Tuning an antibody Fv against HypA

Target, hydrogenase maturation factor HypA from Bacteroidota: MKKKHMHELSIAVNIVEIAEEEAKRAGVGEVLEITLEIGSLSGIVREALEFALGEAKKDSVLQNSEIKITEIKAMAKCSSCGNEFEAREVYDPCTKCDNPFSDIISGKDLVVRSIVI

Starting Fv: VH: EVQLQESGPSLVKPSQTLSLTCSVTGDSLTSRSISWIRKFPGNKLEYMGYILRRGDTSYHPSLKSRISITRDTSKNQHYLQLSSVTTEDTATYYCANSRLSYWGEGTLVTVSA VL: DIVLTQSPATLSVTPGDSVSLSCRASQSIIKYLHWYQQKSHESPRLLIKYANERASGIPSRFSGSGSGTDFTLSINSVETEDFGMYFCQQSYKILYTFGGGTKLEIK

Predicted starting complex, target first:
């Protein structure tokens, strides 16, 4: 982990590009608000993302936007019994049947939840 | 501190293509959105179009058939081409950043026989 | 297309006077209106962004106000260096438009 938040900067640039493309499609020059969700298993450090966005949003449709960030818990679904449970690690066993095999169904990525124009 | 500088010929004949370069220095990002603006005699400003960081362009409808905005990211240069020029295209041409907070010095292009 | 109409076209004043320049939009642009100064032989200089925020390095004698369709640039106690053209510009729609300008000149 010696990349000095290169991951979060790349994510921030991609978010700005998504917003720019959406603004172009809608014919607007400004975005009022963007809401982001950070999954607990995404590996994203919130403070690093906020810093990266502060730089990346300059000279873009997000320059004067309200940026809301929420953190969400990752959820897994047991491959055996179908139980849905909070996954604190990628390989957590099912909380109901102790099966070690589950699919992460949410909370492993950053998601652009909404863009308000 | 971002700096922008326009360059190209100052005299273009009617029906020819006007070609200008915008050189960007002092930019910490590898790609930048650039806008082109022109100012006519009589102090009227026209936003001509832009190129986004991923290379998508958007052009003023009155220019759409004649304008091309392109770039070379390895040289940090952006290019404006305006085809089939007439004397009505005589103007000072500027490049600027996306939010128009930094402008180049501008270059006067005269279209004359 | 959003038309920005600036008035007056020319404003002749003596240094020390206070003045107001008007920009009216053909539809609401909320606060997405910016003001530029352009002196002879210079590039446009951003003065006010988002109706009322001074750009970096802009003297406090410049201020902006308004929202929706009616916007004002105010210059308190005009200095000799302030003479030149003033333009408004909207960023509400993706292809920006400019006002026709107001020339501030010495009486």
């Amino acid at each position: 982990m010696k990349k000095k938040h290169m991951h979060e900067l790349s994510i921030a640039v991609n978010i700005v590009e998504i917003a720019e493309e959406e603004a172009k499609r809608a014919g607007v020059g400004e975005v009022l608000e963007i809401t982001l969700e950070i999954g607990s298993l995404s590996g994203i450090v919130r403070e690093a993302l906020e810093f990266a966005l502060g730089e990346a949003k300059k000279d873009s449709v997000l320059q004067n936007s309200e940026i809301k960030i929420t953190e969400i818990k990752a959820m897994a679904k047991c491959s055996s019994c179908g139980n849905e449970f909070e996954a604190r690690e990628v390989y957590d066993p099912c909380t109901k049947c102790d099966n070690p095999f589950s699919d992460i169904i949410s909370g492993k990525d950053l998601v652009v939840r909404s863009i308000v124009i | 501190e971002v700096q922008l500088q326009e360059s190209g010929p100052s005299l273009v004949k009617p029906s020819q293509t006007l070609s200008l370069t915008c050189s960007v220095t002092g930019d910490s990002l590898t790609s930048r959105s650039i806008s082109w603006i022109r100012k006519f005699p009589g102090n009227k400003l026209e936003y001509m179009g832009y190129i986004l960081r991923r290379g998508d362009t958007s052009y003023h409808p009155s220019l759409k058939s004649r304008i091309s905005i392109t770039r070379d990211t390895s040289k940090n240069q952006h290019y404006l081409q305006l085809s089939s020029v007439t004397t009505e295209d005589t103007a000072t041409y500027y490049c600027a950043n996306s939010r128009l907070s930094y402008w180049g010095e501008g270059t006067l292009v005269t279209v004359s026989a | 297309d959003i038309v920005l109409t600036q008035s007056p076209a020319t404003l002749s004043v003596t240094p020390g006077d206070s003045v107001s320049l008007s920009c009216r939009a053909s539809q609401s642009i909320i606060k997405y209106l910016h003001w530029y100064q352009q002196k002879s032989h210079e590039s446009p200089r951003l003065l006010i962004k988002y109706a009322n925020e001074r750009a970096s390095g802009i003297p406090s004698r410049f201020s902006g106000s308004g929202s929706g369709t009616d916007f004002t640039l105010s210059i308190n106690s005009v200095e000799t260096e302030d003479f030149g053209m003033y333009f408004c510009q909207q960023s509400y729609k993706i292809l920006y438009t400019f006002g026709g300008g107001t020339k501030l000149e010495i009486k």

The site combines a helical face of HypA bearing Glu17, Glu20, Glu21 and Lys24 with two loop regions, around Gly27 to Glu30 and Lys58 to Asn64. Antibody residues are marked VH or VL and numbered sequentially along each chain; unmarked residues belong to the target. All structures and binding outcomes here are computational estimates, and none has been measured. Each round is compared with the working design, the best so far.

Problem: What does VL Y32R do beside the acidic Glu30?

Solution: It is predicted to weaken binding greatly. VL Tyr32 packs against Glu30, whereas the arginine variant has no reliably modelled binding mode. A flexible cation may be a poor replacement for a flat ring, despite the complementary charge.

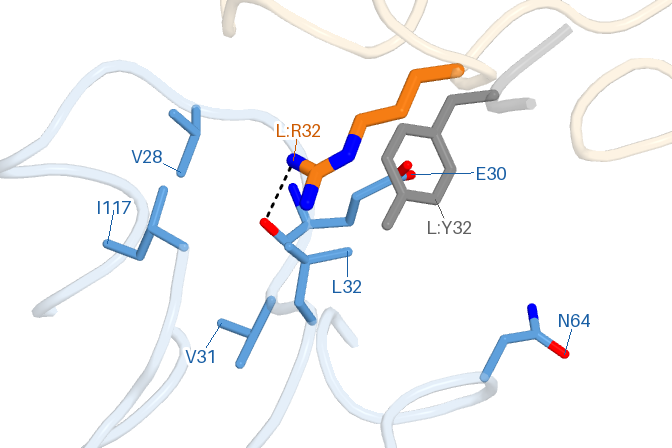
VL Y32R near target Glu30, Leu32 and Asn64, with the old side chain gray, the new one orange and the target blue. Only one of the repeated predictions is pictured each time, with dashes for its possible hydrogen bonds; the text goes by what most predictions agree on, which may be fewer bonds.

Problem: How does VH R99L fare in CDR-H3?

Solution: It is computed to be highly unfavorable. VH Arg99 forms a salt bridge with Glu30, hydrogen-bonds to the Gly29 backbone and lies against Asp59, Ser60 and Gln63. Leucine lacks the charge and reach to link these loops, which probably explains why no dependable complex emerges.

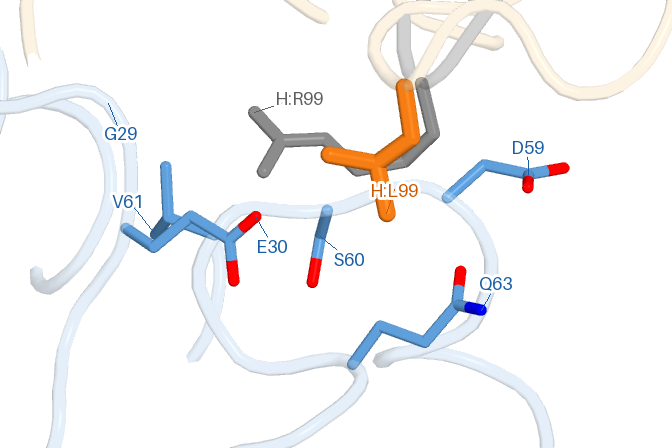
VH R99L with target Gly29, Glu30, Asp59 and Gln63.

Problem: What about VH S98F with VH R99G?

Solution: The pair is expected to reduce affinity. VH Phe98 rests against Asp59, Ser60 and Val61 but loses the serine's backbone hydrogen bond to Asp59. VH Gly99 only grazes Asp59 and Gln63. The added packing seems insufficient to repay the lost polar contacts.

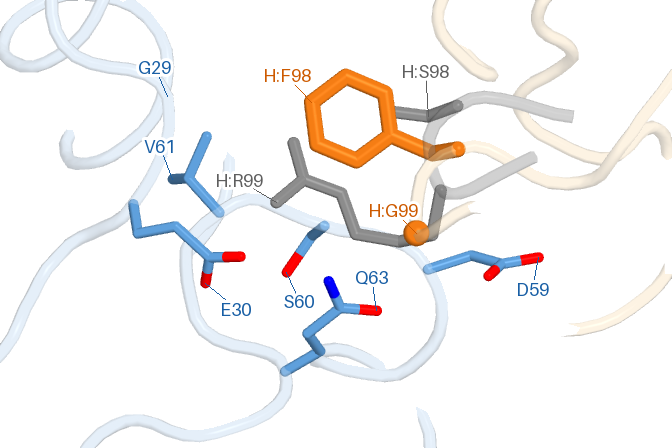
VH S98F and R99G with target Glu30, Asp59, Ser60 and Val61.

Problem: Does the position of a branch matter in VL I94L?

Solution: This substitution is predicted to stabilize the complex. Both residues make a backbone hydrogen bond with Gly27, but packing shifts from Lys24 and Gly27 to Gly27, Val28 and Gly29. Branching farther from the backbone may suit this glycine-rich loop, even as some hydrogen bonds elsewhere are lost. VL Leu94 joins the working design.

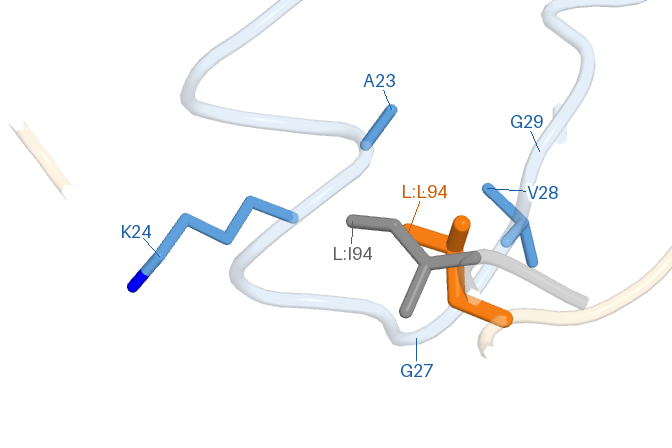
VL I94L with target Lys24, Gly27, Val28 and Gly29.

Problem: What happens when VH L29K accompanies VH R99L?

Solution: Predicted binding weakens sharply, and the Fv finds no convincing placement. VH Leu29 has no persistent target contact to lose. Removing VH Arg99 was already costly alone, so the lysine's effect is unknown.

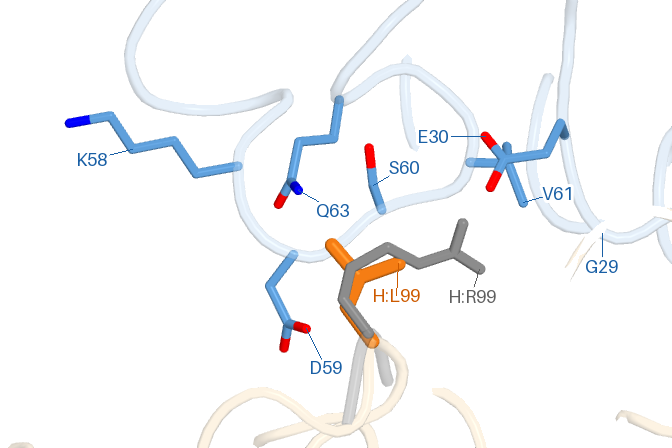
VH R99L, overlaid on the earlier design's pose, with target Glu30, Asp59 and Gln63.

Problem: How do VL Y32N and VL K93V behave together?

Solution: They are predicted to destabilize the complex severely, leaving its geometry uncertain. VL Tyr32 now covers both Glu30 and Leu32, a surface asparagine is probably too small to span. VL Lys93 only brushes Gly27 to Gly29. Either substitution could be responsible.

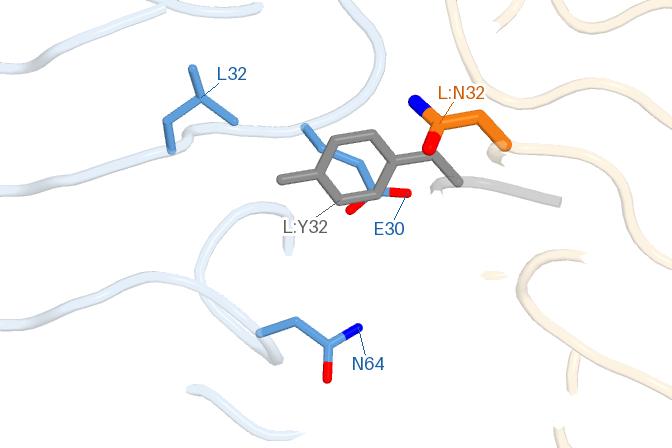
VL Y32N with target Glu30, Leu32 and Asn64.

Problem: What follows from VH Y50W and VH D56N?

Solution: The combination is computed to be unfavorable. VH Asn56 removes a negative charge near Glu21, but also gives up the aspartate's packing against Glu21 and Lys24. VH Trp50 loses the tyrosine's faint contact with Lys24. The looser fit may outweigh the backbone hydrogen bonds gained nearby.

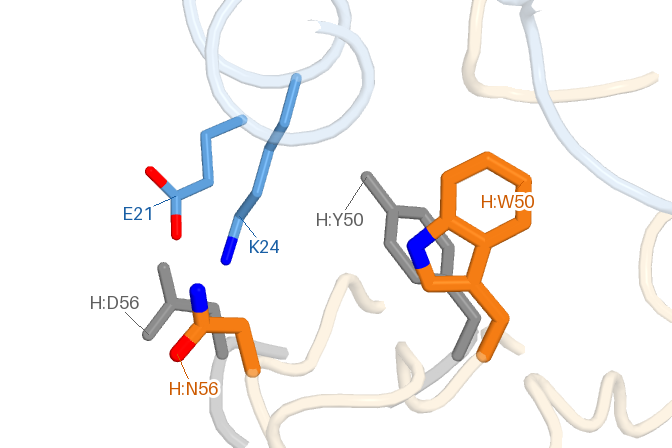
VH Y50W and D56N with target Glu21 and Lys24.

Problem: What does VL K93I do on its own?

Solution: A large drop in affinity is expected, with no trustworthy binding mode. The lysine's glancing contacts with Gly27 to Gly29 do not explain this. Isoleucine, like the earlier valine, branches close to the backbone and might distort CDR-L3; losing a positive charge could also matter.

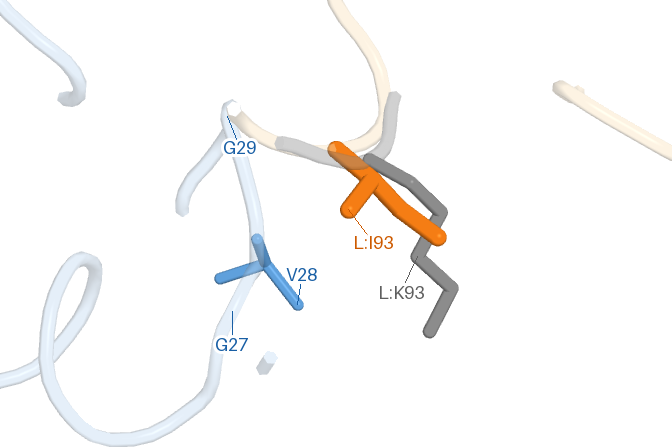
VL K93I, overlaid on the earlier design's pose, with target Gly27, Val28 and Gly29.

Problem: What is the effect of VL Y32F with VL Y92K?

Solution: Together they are predicted to strengthen binding. VL Phe32 retains the packing on Glu30 and Leu32, and VL Lys92 retains the backbone hydrogen bond with Gly29. Unchanged contacts leave the gain unexplained, although extra positive charge might suit this acidic site. Both enter the working design.

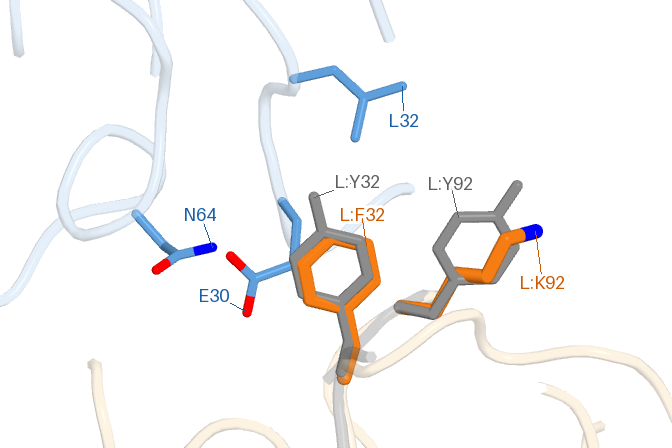
VL Y32F and Y92K with target Glu30, Leu32 and Asn64.

Problem: How does another ring compare, in VL F32H?

Solution: Histidine is computed to be strongly unfavorable, and no reliable complex forms in the model. It is smaller and more polar than phenylalanine or tyrosine, suggesting that the Glu30 and Leu32 surface prefers a larger, more hydrophobic ring.

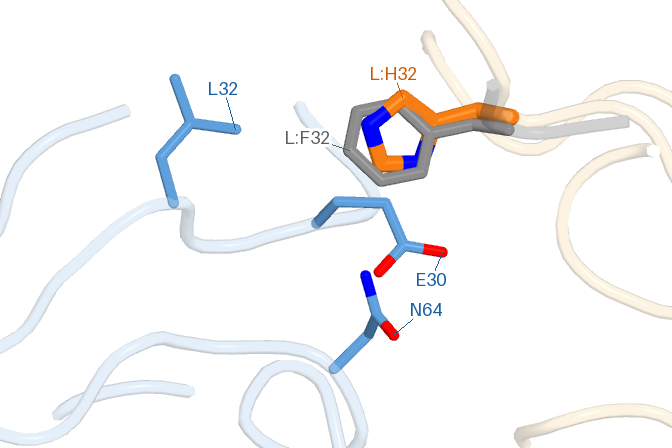
VL F32H, overlaid on the earlier design's pose, with target Glu30, Leu32 and Asn64.

Problem: What does VL S91M change?

Solution: It is predicted to destabilize the complex greatly, leaving no credible docking. VL Ser91 hydrogen-bonds to Glu30. Methionine's side chain cannot donate that bond and may crowd the carboxylate.

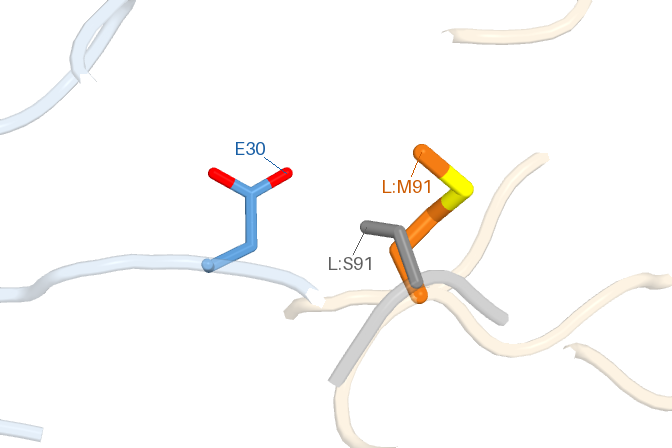
VL S91M with target Glu30.

Problem: What if an arginine moves, through VH R54S and VH S98R?

Solution: The pair is expected to enhance affinity. VH Ser54 still touches Glu17 but surrenders salt bridges with Glu17 and Glu21 and a hydrogen bond to Asn14. VH Arg98 keeps the serine's contacts with Asp59 and adds a salt bridge to Glu20.

Nearby, VH Asp56 escapes Glu21 and pairs with Lys24, while VH Arg32 loses its bridge to Asp59. The charges seem better placed overall, though neither substitution can be credited alone. The working design takes both.

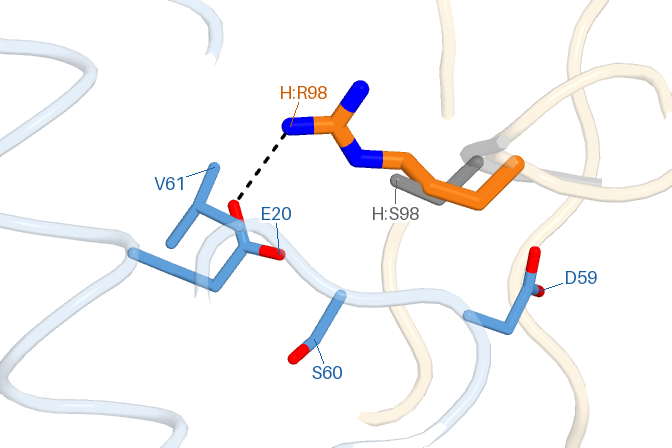
VH S98R with target Glu20, Asp59, Ser60 and Val61.

Problem: How do VL I30V and VL S91N fare?

Solution: Binding is predicted to weaken. VL Val30 loses a marginal contact with Leu32. VL Asn91 still hydrogen-bonds to Glu30 and adds a backbone bond with Gly29, but VH Arg99 loses its own bond to Gly29 and its packing on Ser60. The larger amide may be disturbing that arginine.

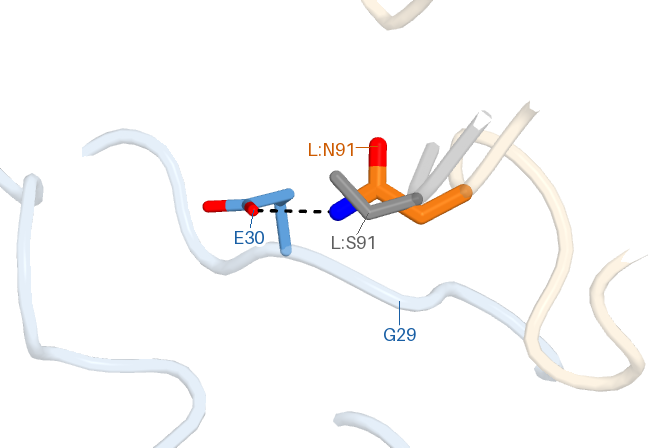
VL S91N with target Gly29 and Glu30.

Problem: What comes of VH R32N with VL Y96F?

Solution: Predicted affinity is essentially unchanged. Neither position holds a steady target contact in the working design or the variant, which fits a neutral result. The pair is not carried forward.

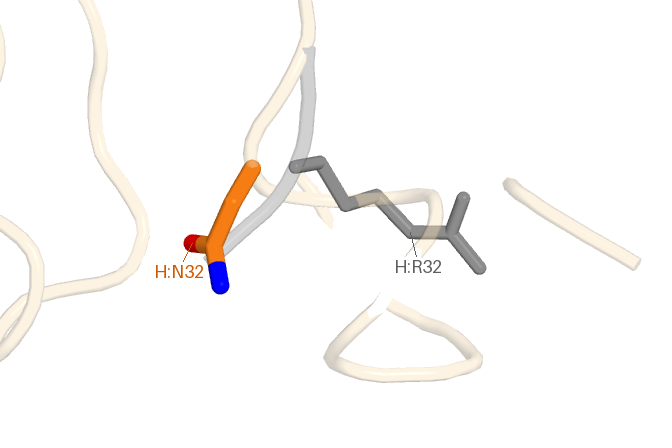
VH R32N, with no target residue close enough to be drawn.

Problem: What do VH L52Y and VH D56T do against the helix?

Solution: They are expected to reduce affinity substantially. VH Tyr52 extends the leucine's packing from Glu20 to Lys24, while VH Thr56 trades the Lys24 salt bridge for a hydrogen bond. VH Ser54 leaves Glu17, and VH Arg99 lifts off Ser60 and Gln63. Added bulk, lost charge or both may shift the Fv.

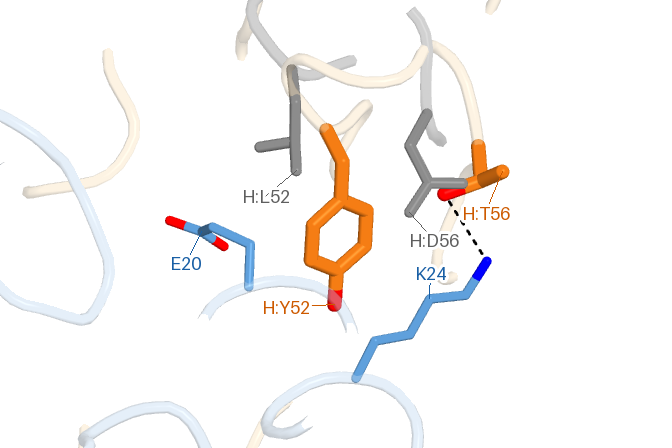
VH L52Y and D56T with target Glu20 and Lys24.

The best design carries VH R54S and S98R with VL Y32F, Y92K and I94L. It is predicted to bind far more strongly than the starting Fv, with a confidently modelled interface.

Final Fv: VH: EVQLQESGPSLVKPSQTLSLTCSVTGDSLTSRSISWIRKFPGNKLEYMGYILRSGDTSYHPSLKSRISITRDTSKNQHYLQLSSVTTEDTATYYCANRRLSYWGEGTLVTVSA VL: DIVLTQSPATLSVTPGDSVSLSCRASQSIIKFLHWYQQKSHESPRLLIKYANERASGIPSRFSGSGSGTDFTLSINSVETEDFGMYFCQQSKKLLYTFGGGTKLEIK

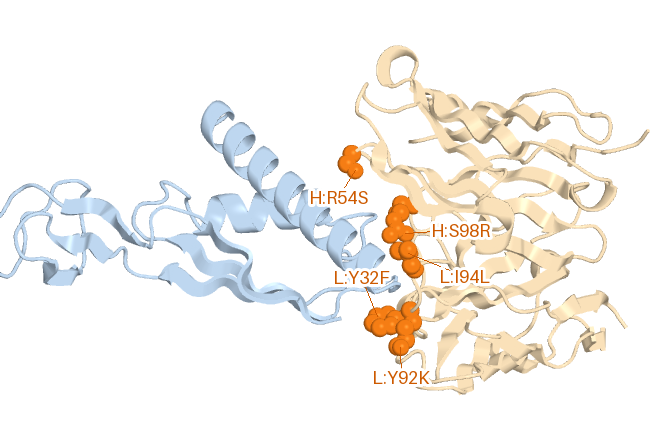
The final complex, with the target pale blue, the Fv pale orange and the substituted side chains as orange spheres.

The predictions favor a binder built around Glu30, with arginine at VH 99 linking it to the Asp59 loop, a small hydrogen-bond donor at VL 91, and phenylalanine or tyrosine at VL 32 covering it and Leu32. Along Gly27 to Gly29, they favor backbone hydrogen bonds from VL Lys92 and VL Leu94, with lysine retained at VL 93. On the helix, the preferred combination has VH Arg98 facing Glu20, VH Asp56 facing Lys24, and leucine and serine at VH 52 and 54, though these were only varied in pairs.

The same predictions argue against removing VH Arg99, putting charged or smaller polar side chains at VL 32, enlarging VL 91, or placing branched hydrophobic residues at VL 93. Positive charge appears to help this acidic site only where it fits.